# Editing a nanobody against a halobacterial HTH iclR-type protein

The target was an HTH iclR-type domain-containing protein from Halobacteria.

Target sequence: MSETARQLSPCTRAQRDDELGCNPGQIIELLSDDDARAVFLSADEPTTVRELAAEHDLPLSTAYRKVDRLHESGLLTNLNRQSGETPAIYVRSADHVSVTYDEPIRIECVRNGKTLYCEH

Starting nanobody, numbered sequentially like the target: QVQLVESGGGLVQAGGSLRLSCAASGITVSKYTMAWYRQDPGKQRALVARILSKGYTDYDDSVKGRFTISRDNAKNTVHLQMNSLKPEDTAVYYCNAQNYRLGLNYWGQGTQVTVSS

Predicted complex (target, then binder):
Amino acid sequence: MSETARQLSPCTRAQRDDELGCNPGQIIELLSDDDARAVFLSADEPTTVRELAAEHDLPLSTAYRKVDRLHESGLLTNLNRQSGETPAIYVRSADHVSVTYDEPIRIECVRNGKTLYCEH
Amino acid sequence: QVQLVESGGGLVQAGGSLRLSCAASGITVSKYTMAWYRQDPGKQRALVARILSKGYTDYDDSVKGRFTISRDNAKNTVHLQMNSLKPEDTAVYYCNAQNYRLGLNYWGQGTQVTVSS
């Protein structure tokens, strides 16, 4: 599979093929978590959970949990659609994340000039 | 200007070995995801091996245990050690450098590997 043909989608949920929504509350909760935020900020280039755990001095189980939540929220993108024993490779989905506290709460995620708005 | 120059390709008998080299200029290889891709006639380039900026290596299933990607930061060079070569490994091999944060993607000119029966 050519990886150069796949574009990163900012803050899009990666749970199901037919799921197109987002969860502003989850994104805010994750970015308020010191460890999850540090993991997100340091994944500016492709990396593995083990590399992130080592870099941030996290127990491996903690790193897996933070990465899983970041991926579920759309803040991390999985690059390699893993097969078998190859570990998943992640990169952050957005270069810029902004939160506007209004009714509704709005999150803007920007990647390579593409903007996705997440509001509920 | 960024330049990736491959070398080390050629003709080899099945079961033999080759070592491909990619000398980079204009970038620092340790700050990029460096990779080797192969291209068969009429097909898109396919990932063979890559080394992430933090050092993790990843391989296509068909080459695991036979090929090893490595990086020499002092010489700013990336290598692909190709062992136990098979005729189906015959292809043009390209060095690739990608920086995801900056959206940068560079390719070498390619080097031919031909494995005879």
């Amino acid at each position: 599979m050519s990886e150069t043909a796949r574009q990163l989608s900012p803050c899009t949920r990666a749970q199901r093929d037919d799921e197109l929504g987002c969860n502003p509350g989850q994104i805010i909760e994750l970015l308020s978590d010191d460890d999850a935020r540090a993991v997100f900020l340091s994944a500016d280039e492709p990396t593995t959970v083990r590399e992130l755990a080592a870099e941030h001095d996290l127990p491996l189980s903690t790193a897996y949990r933070k990465v899983d939540r970041l991926h579920e929220s759309g803040l991390l993108t999985n690059l390699n659609r893993q097969s078998g024993e190859t570990p998943a490779i992640y990169v952050r989905s957005a270069d810029h994340v902004s939160v506007t506290y209004d009714e509704p709460i709005r999150i803007e995620c920007v990647r390579n000039g593409k903007t996705l708005y997440c509001e509920h | 200007q960024v330049q990736l120059v491959e070398s080390g390709g050629g003709l080899v008998q099945a079961g033999g070995s080759l070592r491909l080299s990619c000398a980079a200029s204009g970038i620092t290889v340790s700050k990029y995801t460096m990779a080797w891709y192969r291209q068969d006639p009429g097909k898109q380039r396919a990932l063979v091996a890559r080394i992430l900026s933090k050092g993790y290596t990843d391989y296509d299933d068909s080459v695991k245990g036979r090929f090893t990607i490595s990086r020499d930061n002092a010489k700013n060079t990336v290598h692909l050690q190709m062992n136990s070569l098979k005729p189906e490994d015959t292809a043009v091999y390209y060095c690739n450098a990608q920086n995801y944060r900056l959206g940068l993607n560079y390719w070498g000119q390619g080097t031919q590997v031909t494995v005879s029966s």

All structures and effects described here came from computation, not from experiments.

## CDR2 and the aromatic residue in CDR3

Step 1 changed the binder's K to G at position 54, Y to K at 56, D to N at 58 and Y to R at 100. K54 had contacted target E51 and E55, Y56 target T48, P87 and I89, and D58 target I89. Y100 had rested on target P46, L79 and V91, its backbone hydrogen-bonding to E45 and R111. Modelled with the target, the variant seemed a much weaker binder. It had no reliable pose, perhaps because charges replaced two rings that covered largely nonpolar surface.

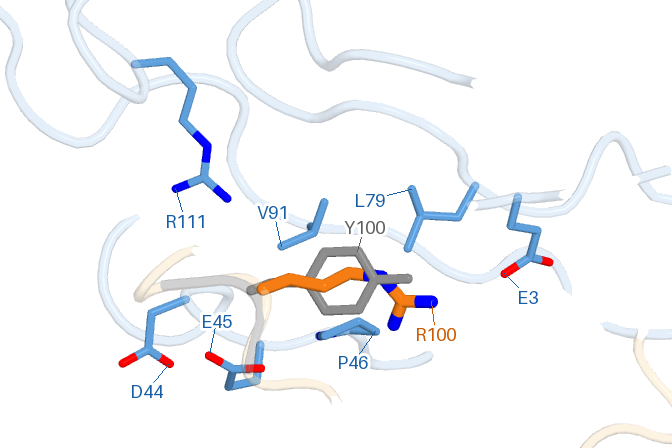
Y to R at position 100, overlaid on the earlier pose near target P46, L79 and V91, with the old side chain gray, the new one orange and target residues blue. The close-ups each come from a single predicted structure, whose polar contacts are dashed; the text goes by what most predictions agree on, which may be fewer bonds.

Step 2 returned to the start with S to P at position 53, Y to G at 56, D to N at 58 and Y to F at 100. S53 had only grazed target E45. Predicted binding went down. The nanobody shifted: P53 met target E45 and P46, G56 bonded to E51 and N58 touched P87, but F100 kept only L79. That thinner CDR3 contact may have contributed.

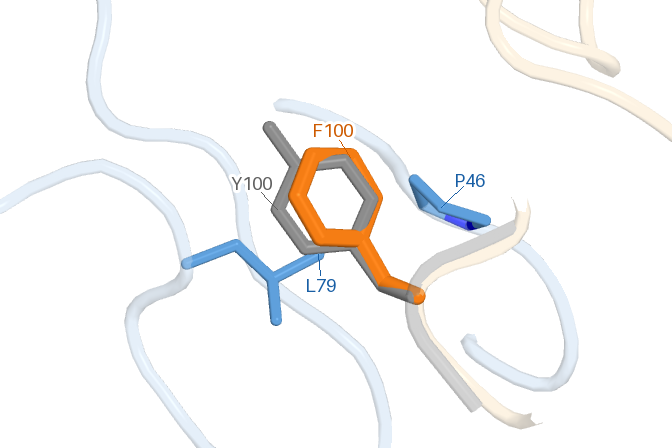
Y to F at position 100 by target P46 and L79, with the old binder overlaid on the new pose.

Step 3 made K to L at position 54, which had formed a salt bridge with target E55, and N to H at 99, which had brushed target E45. Per the model, this probably impaired recognition. H99 gained a hydrogen bond to target E45 and L54 still touched E51, but the salt bridge was gone, which was the likely cost.

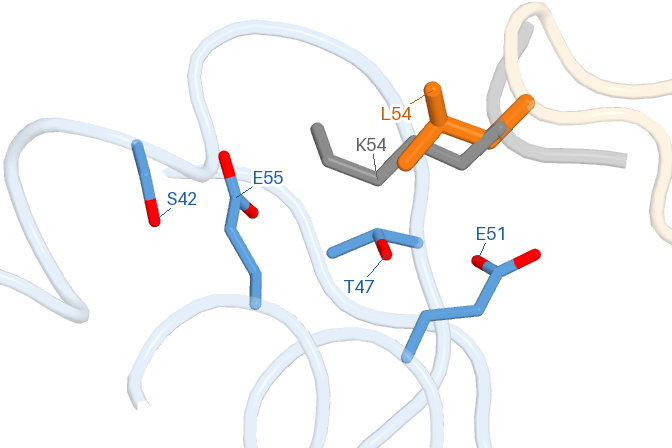
K to L at position 54, near target E51 and E55.

Step 4 made S to R at position 53, G to A at 55 and Y to A at 56. Of the old residues, only Y56 had substantial contacts, with target T48, P87 and I89. Predicted affinity climbed, making this the best design so far. R53 lay against target E45, A55 found no steady partner, and A56 skimmed T48 and E51. Binder D58 gained a hydrogen bond to target N80. The ring at 56 was apparently dispensable, and arginine may have suited its acidic neighbour.

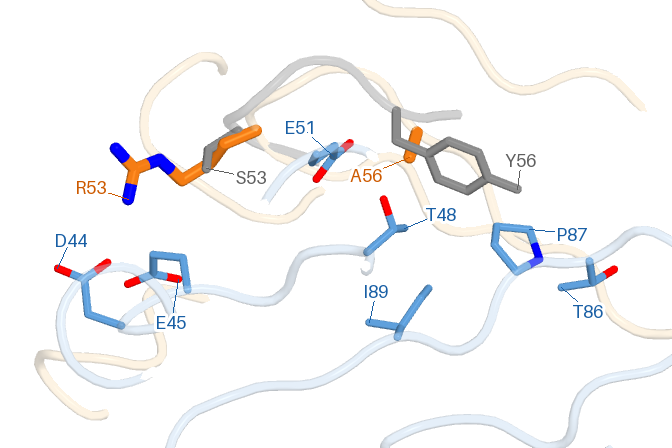
Y to A at position 56 and S to R at 53, near target E45, T48, P87 and I89.

## Both loops around target D44 to P46

Step 5, built on step 4, made L to I at position 52, A to E at 56, Y to K at 100 and R to H at 101. L52 had nestled against target P46, T47 and I89, and R101 had bonded through its backbone to target D44 and E45. There was reason to expect far weaker binding. No dependable complex emerged. Lysine plausibly suited the nonpolar patch poorly, and E56 may have repelled target E51.

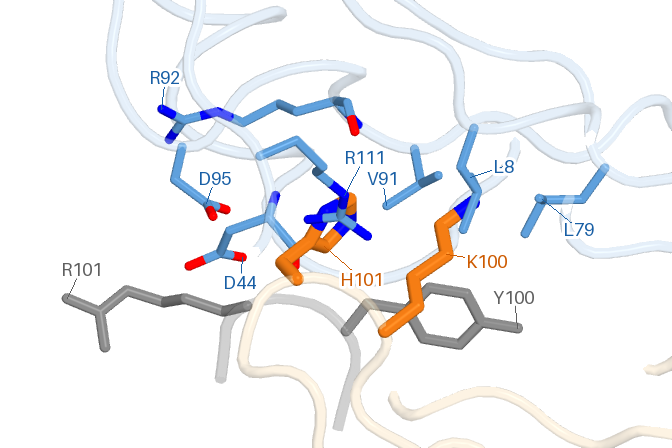
R to H at position 101 and Y to K at 100, overlaid on the earlier pose near target D44, L79 and V91.

Step 6 made A to N at position 55, D to Y at 58, Y to R at 100 and G to V at 103. D58 had touched target N80 and I89, while G103 had just reached target N112. The modelled variant appeared a far poorer binder and could not be placed with confidence. As in step 1, arginine at 100 was one suspect among several.

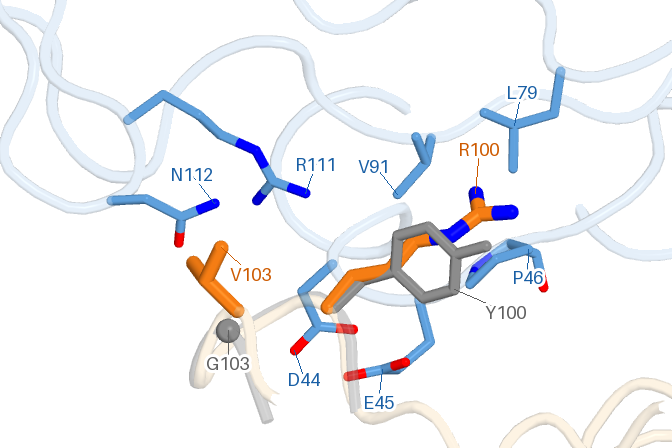
Y to R at position 100 and G to V at 103, overlaid on the earlier pose near target L79, V91 and N112.

Step 7 made R to K at position 50, R to F at 53 and K to V at 54. These binder residues had met target E3, E45, and E51 with E55, respectively. Predicted binding headed sharply downward. The pose was uncertain, although Y100 was untouched. Removing two positive charges beside glutamates offered a plausible explanation.

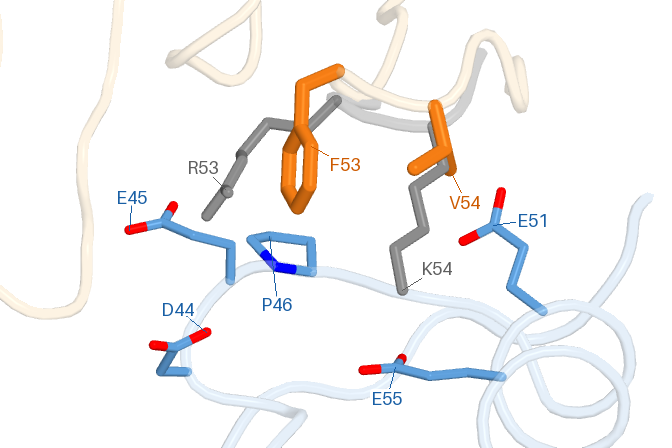
K to V at position 54 and R to F at 53, overlaid on the earlier pose near target E45, E51 and E55.

Step 8 made R to P at position 50, L to I at 52 and N to W at 99. R50 had paired with target E3, L52 had covered P46, T47 and I89, and N99 had skimmed E45. According to the model, recognition was probably badly impaired. No convincing pose remained. Proline could not keep the salt bridge and may also have distorted the strand leading into CDR2.

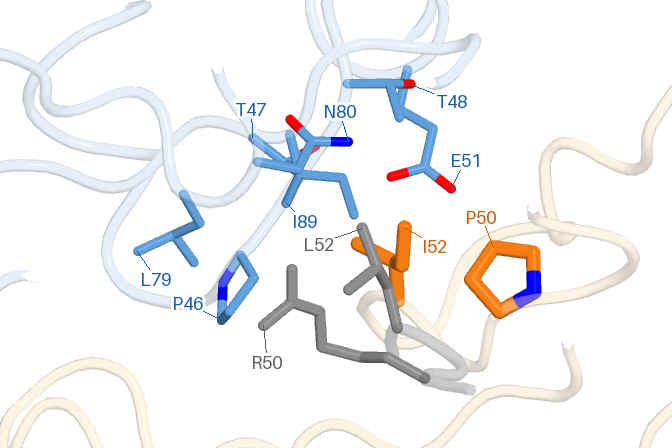
L to I at position 52 and R to P at 50, near target P46, T47 and I89.

Step 9 made R to P at position 53, A to G at 56, D to N at 58 and Y to F at 100. R53 had leaned on target E45, and D58 had bonded to target N80. Computed affinity fell steeply. With no trustworthy pose, contacts could not explain why, though the same four residues had also fared poorly in step 2.

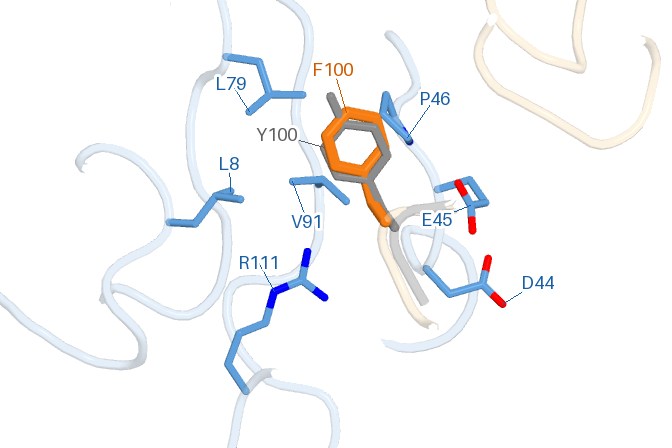
Y to F at position 100, overlaid on the earlier pose near target P46, L79 and V91.

Step 10 made R to E at position 50, Y to I at 100 and R to K at 101, at the contacts with target E3, the P46, L79 and V91 patch, and D44. Much weaker binding was to be expected. The model settled on no clear arrangement. E50 would have faced a like charge, and isoleucine may have been too small to span the patch.

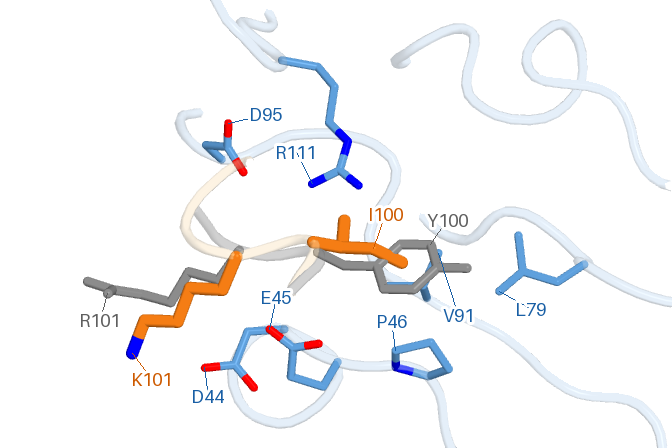
Y to I at position 100 and R to K at 101, overlaid on the earlier pose near target D44, L79 and V91.

Step 11 made R to P at position 53, D to N at 58 and Y to F at 100, disturbing the same contacts as step 9 but keeping A56. In the modelled complex, this too looked a much weaker binder. The pose moved, and binder R50 paired with target E85. P53 touched target E45 and P46, but N58 no longer held N80, and F100 lost V91. The backbone bonds of binder residues 100 and 101 disappeared, suggesting a poorly seated CDR3.

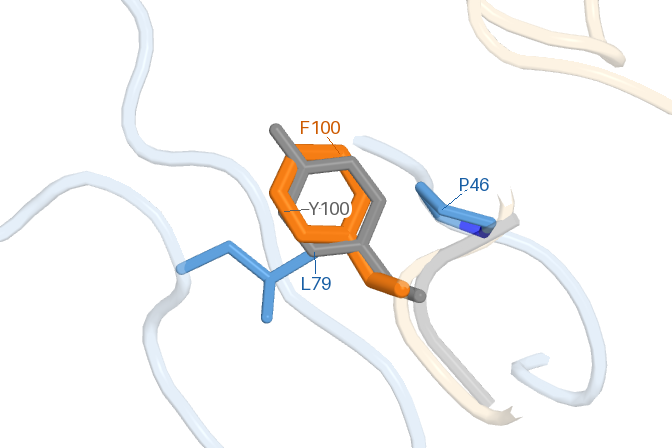
Y to F at position 100 beside target P46 and L79, with the old binder superimposed on the new pose.

Step 12 made L to E at position 52, R to A at 53, D to Y at 58 and R to Y at 101. The old residues had touched target P46, T47 and I89, then E45, then N80 and I89, and lastly D44 and E45. The predicted direction was steeply downward, with no credible pose. Burying a glutamate against target P46 and I89 was one likely penalty.

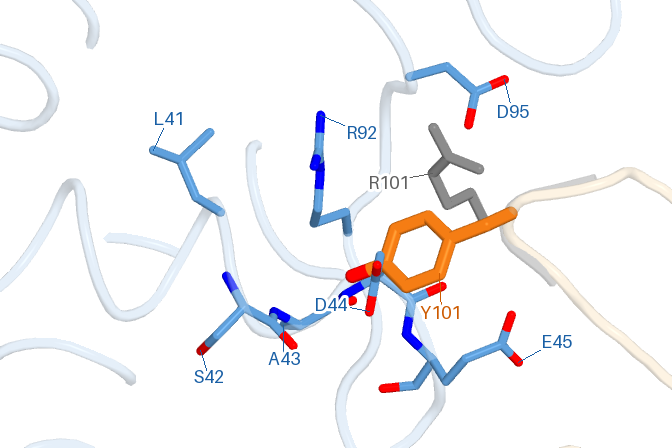
R to Y at position 101, overlaid on the earlier pose near target D44 and E45.

## CDR3 and the target's acidic edge

Step 13 made R to T at position 53, A to G at 55, R to S at 101 and G to K at 103. R53 had touched target E45, R101 had held D44 and E45, and G103 had grazed N112. The model indicated that recognition was probably enhanced, so this became the best design so far. T53 kept target E45, while S101 hydrogen-bonded to E45 and the backbone of D44. K103 formed a salt bridge with target D95 and touched N112. In CDR2, G55 bonded to target E51 and K54 to the backbone of S42, though D58 lost N80. The added polar contacts may together have outweighed that loss.

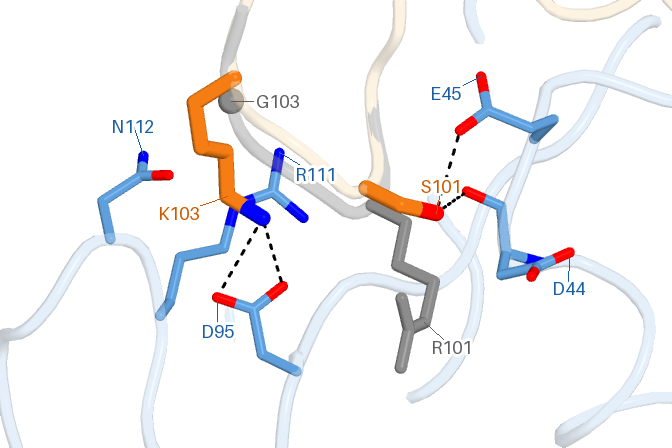
R to S at position 101 and G to K at 103, near target D44, E45, D95 and N112.

Step 14, built on step 13, made N to R at position 99, which had brushed target E45, and K to N at 103, the partner of target D95. Predicted affinity rose, and this took over as the best design so far. R99 still hardly reached target E45, and N103 kept N112 without the salt bridge. S101 now rested against target D44 instead of bonding to its backbone. These contacts did not explain the gain.

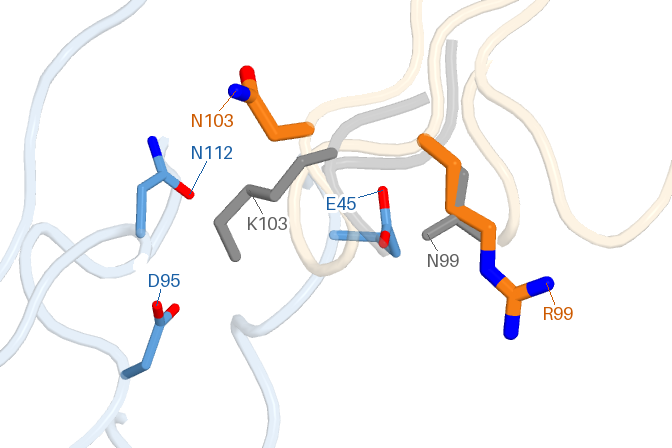
K to N at position 103 and N to R at 99, near target E45, D95 and N112.

Step 15 made R to E at position 50, R to D at 99 and Y to E at 100. The old residues had faced target E3, E45 and the nonpolar patch, respectively. There were grounds to expect far weaker binding. No reliable complex was found, probably because the added acids opposed an already acidic surface.

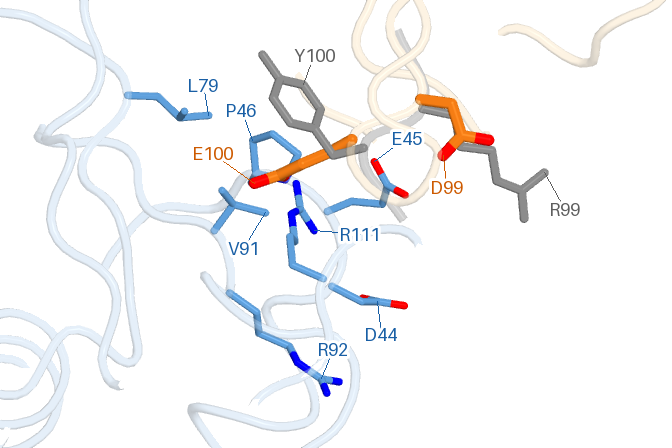
Y to E at position 100 and R to D at 99, overlaid on the earlier pose near target D44, E45 and L79.

## The nonpolar contacts and their neighbours

Step 16 made L to Y at position 52, which had sat against target P46, T47 and I89, and N to V at 103, which had touched target N112. As modelled, the variant seemed a far weaker binder. Its placement was doubtful. Tyrosine may have been too bulky for the leucine's space, but the valine could not be ruled out.

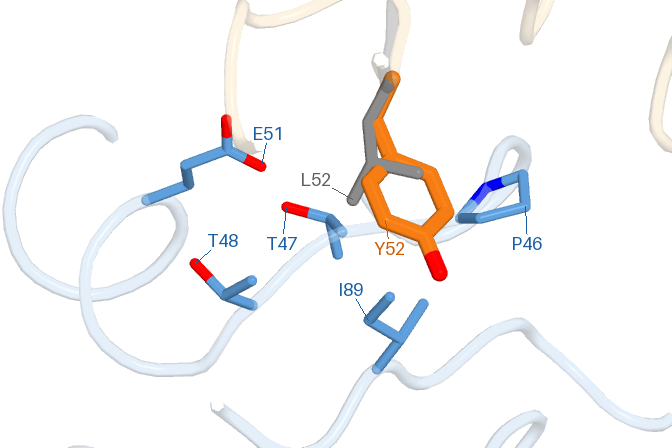
L to Y at position 52, overlaid on the earlier pose near target P46, T47 and I89.

Step 17 made A to G at position 56, R to N at 99, Y to F at 100 and N to G at 103. The old residues had touched target E51, E45, the nonpolar patch and N112, respectively. Predicted binding dropped sharply. G56 kept its bond to target E51, but N99 and G103 had no steady partners. F100 traded target V91 for I89, L52 lost P46, and binder Y37 and R50 engaged target E85. Similar shifts in steps 2 and 11 hinted that tyrosine's hydroxyl helped set the pose, although this edit was never tested alone.

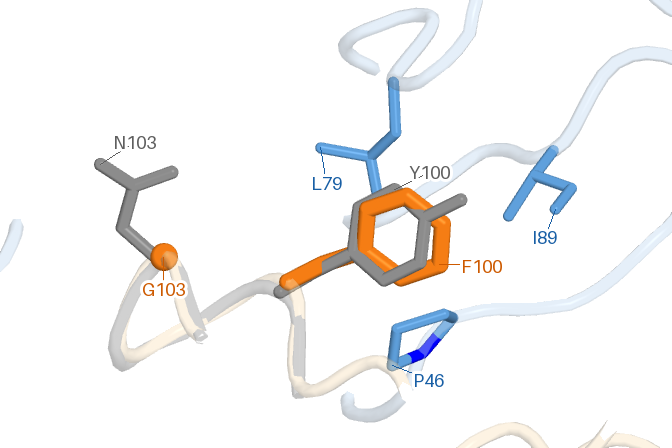
Y to F at position 100 near target P46, L79 and I89, with the old binder overlaid on the new pose.

Step 18 made T to I at position 53, R to S at 99 and S to R at 101. All three had been beside target E45, and S101 had also touched D44. Per the model, recognition was probably left about the same, and step 14 remained the best design so far. I53 kept target E45, S99 hydrogen-bonded to it, and R101 formed a salt bridge with D44. This acidic edge seemed to accept several combinations of partners.

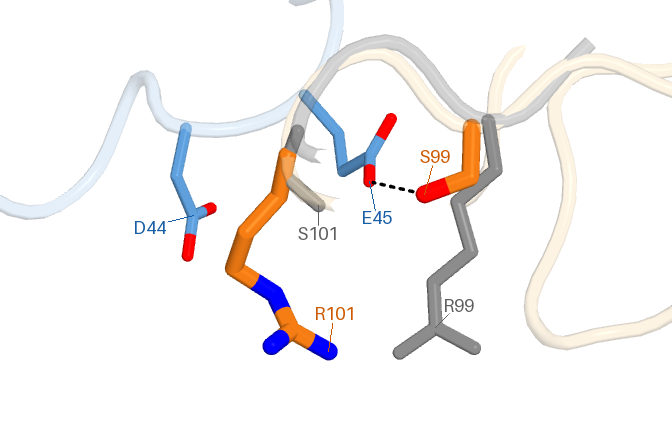
S to R at position 101 and R to S at 99, beside target D44 and E45.

Step 19 made L to Y at position 52, D to E at 58 and Y to E at 100. L52 and D58 had shared target I89, and Y100 had covered P46, L79 and V91. Computed affinity slid a long way, leaving no dependable pose. Disturbing both main nonpolar contacts at once was the likely cause.

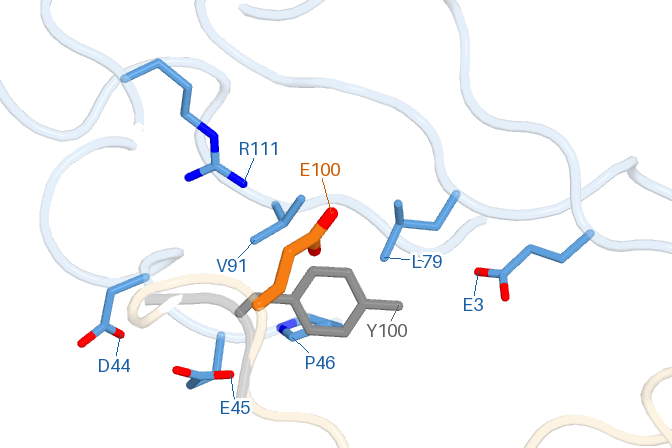
Y to E at position 100, overlaid on the earlier pose near target P46, L79 and V91.

## What the predictions favored

The overall best came from step 14, with a confidently modelled interface and much stronger predicted binding than the start. It carried S to T at position 53, Y to A at 56, N to R at 99, R to S at 101 and G to N at 103.

Its sequence: QVQLVESGGGLVQAGGSLRLSCAASGITVSKYTMAWYRQDPGKQRALVARILTKGATDYDDSVKGRFTISRDNAKNTVHLQMNSLKPEDTAVYYCNAQRYSLNLNYWGQGTQVTVSS

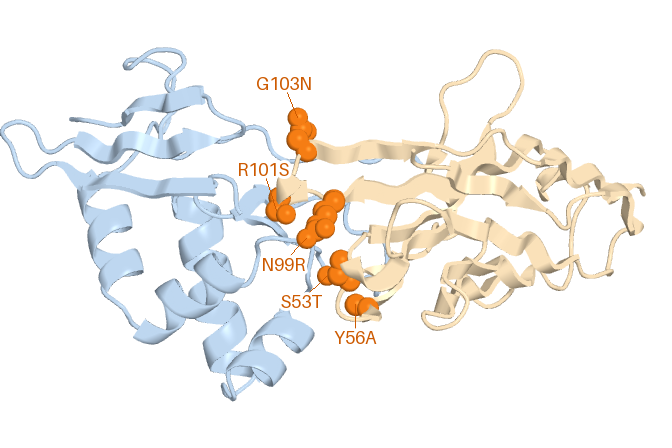
The whole final complex, with the target pale blue, the binder pale orange and side chains that differ from the start as orange spheres.

The predictions favored two nonpolar anchors on the binder: L52 against target P46, T47 and I89, and Y100 against target P46, L79 and V91. Around them, they favored positive R50 and K54 opposite target E3 and E55. Every variant that replaced any of these four fared worse, though always with other edits present.

Small residues at binder positions 55 and 56 suited backbone bonding to target E51, and D58 was retained beside target I89. Positions 53, 99 and 101 were more tolerant, with serine or arginine at 101 able to engage target D44 and E45. Asparagine at 103 sufficed beside target N112, without a salt bridge to D95.

The predictions argued against adding acids opposite the target's acidic residues, putting charge or proline-like rigidity where the binder needed its existing contacts, and swapping the anchors even for close relatives such as isoleucine at 52 or phenylalanine at 100.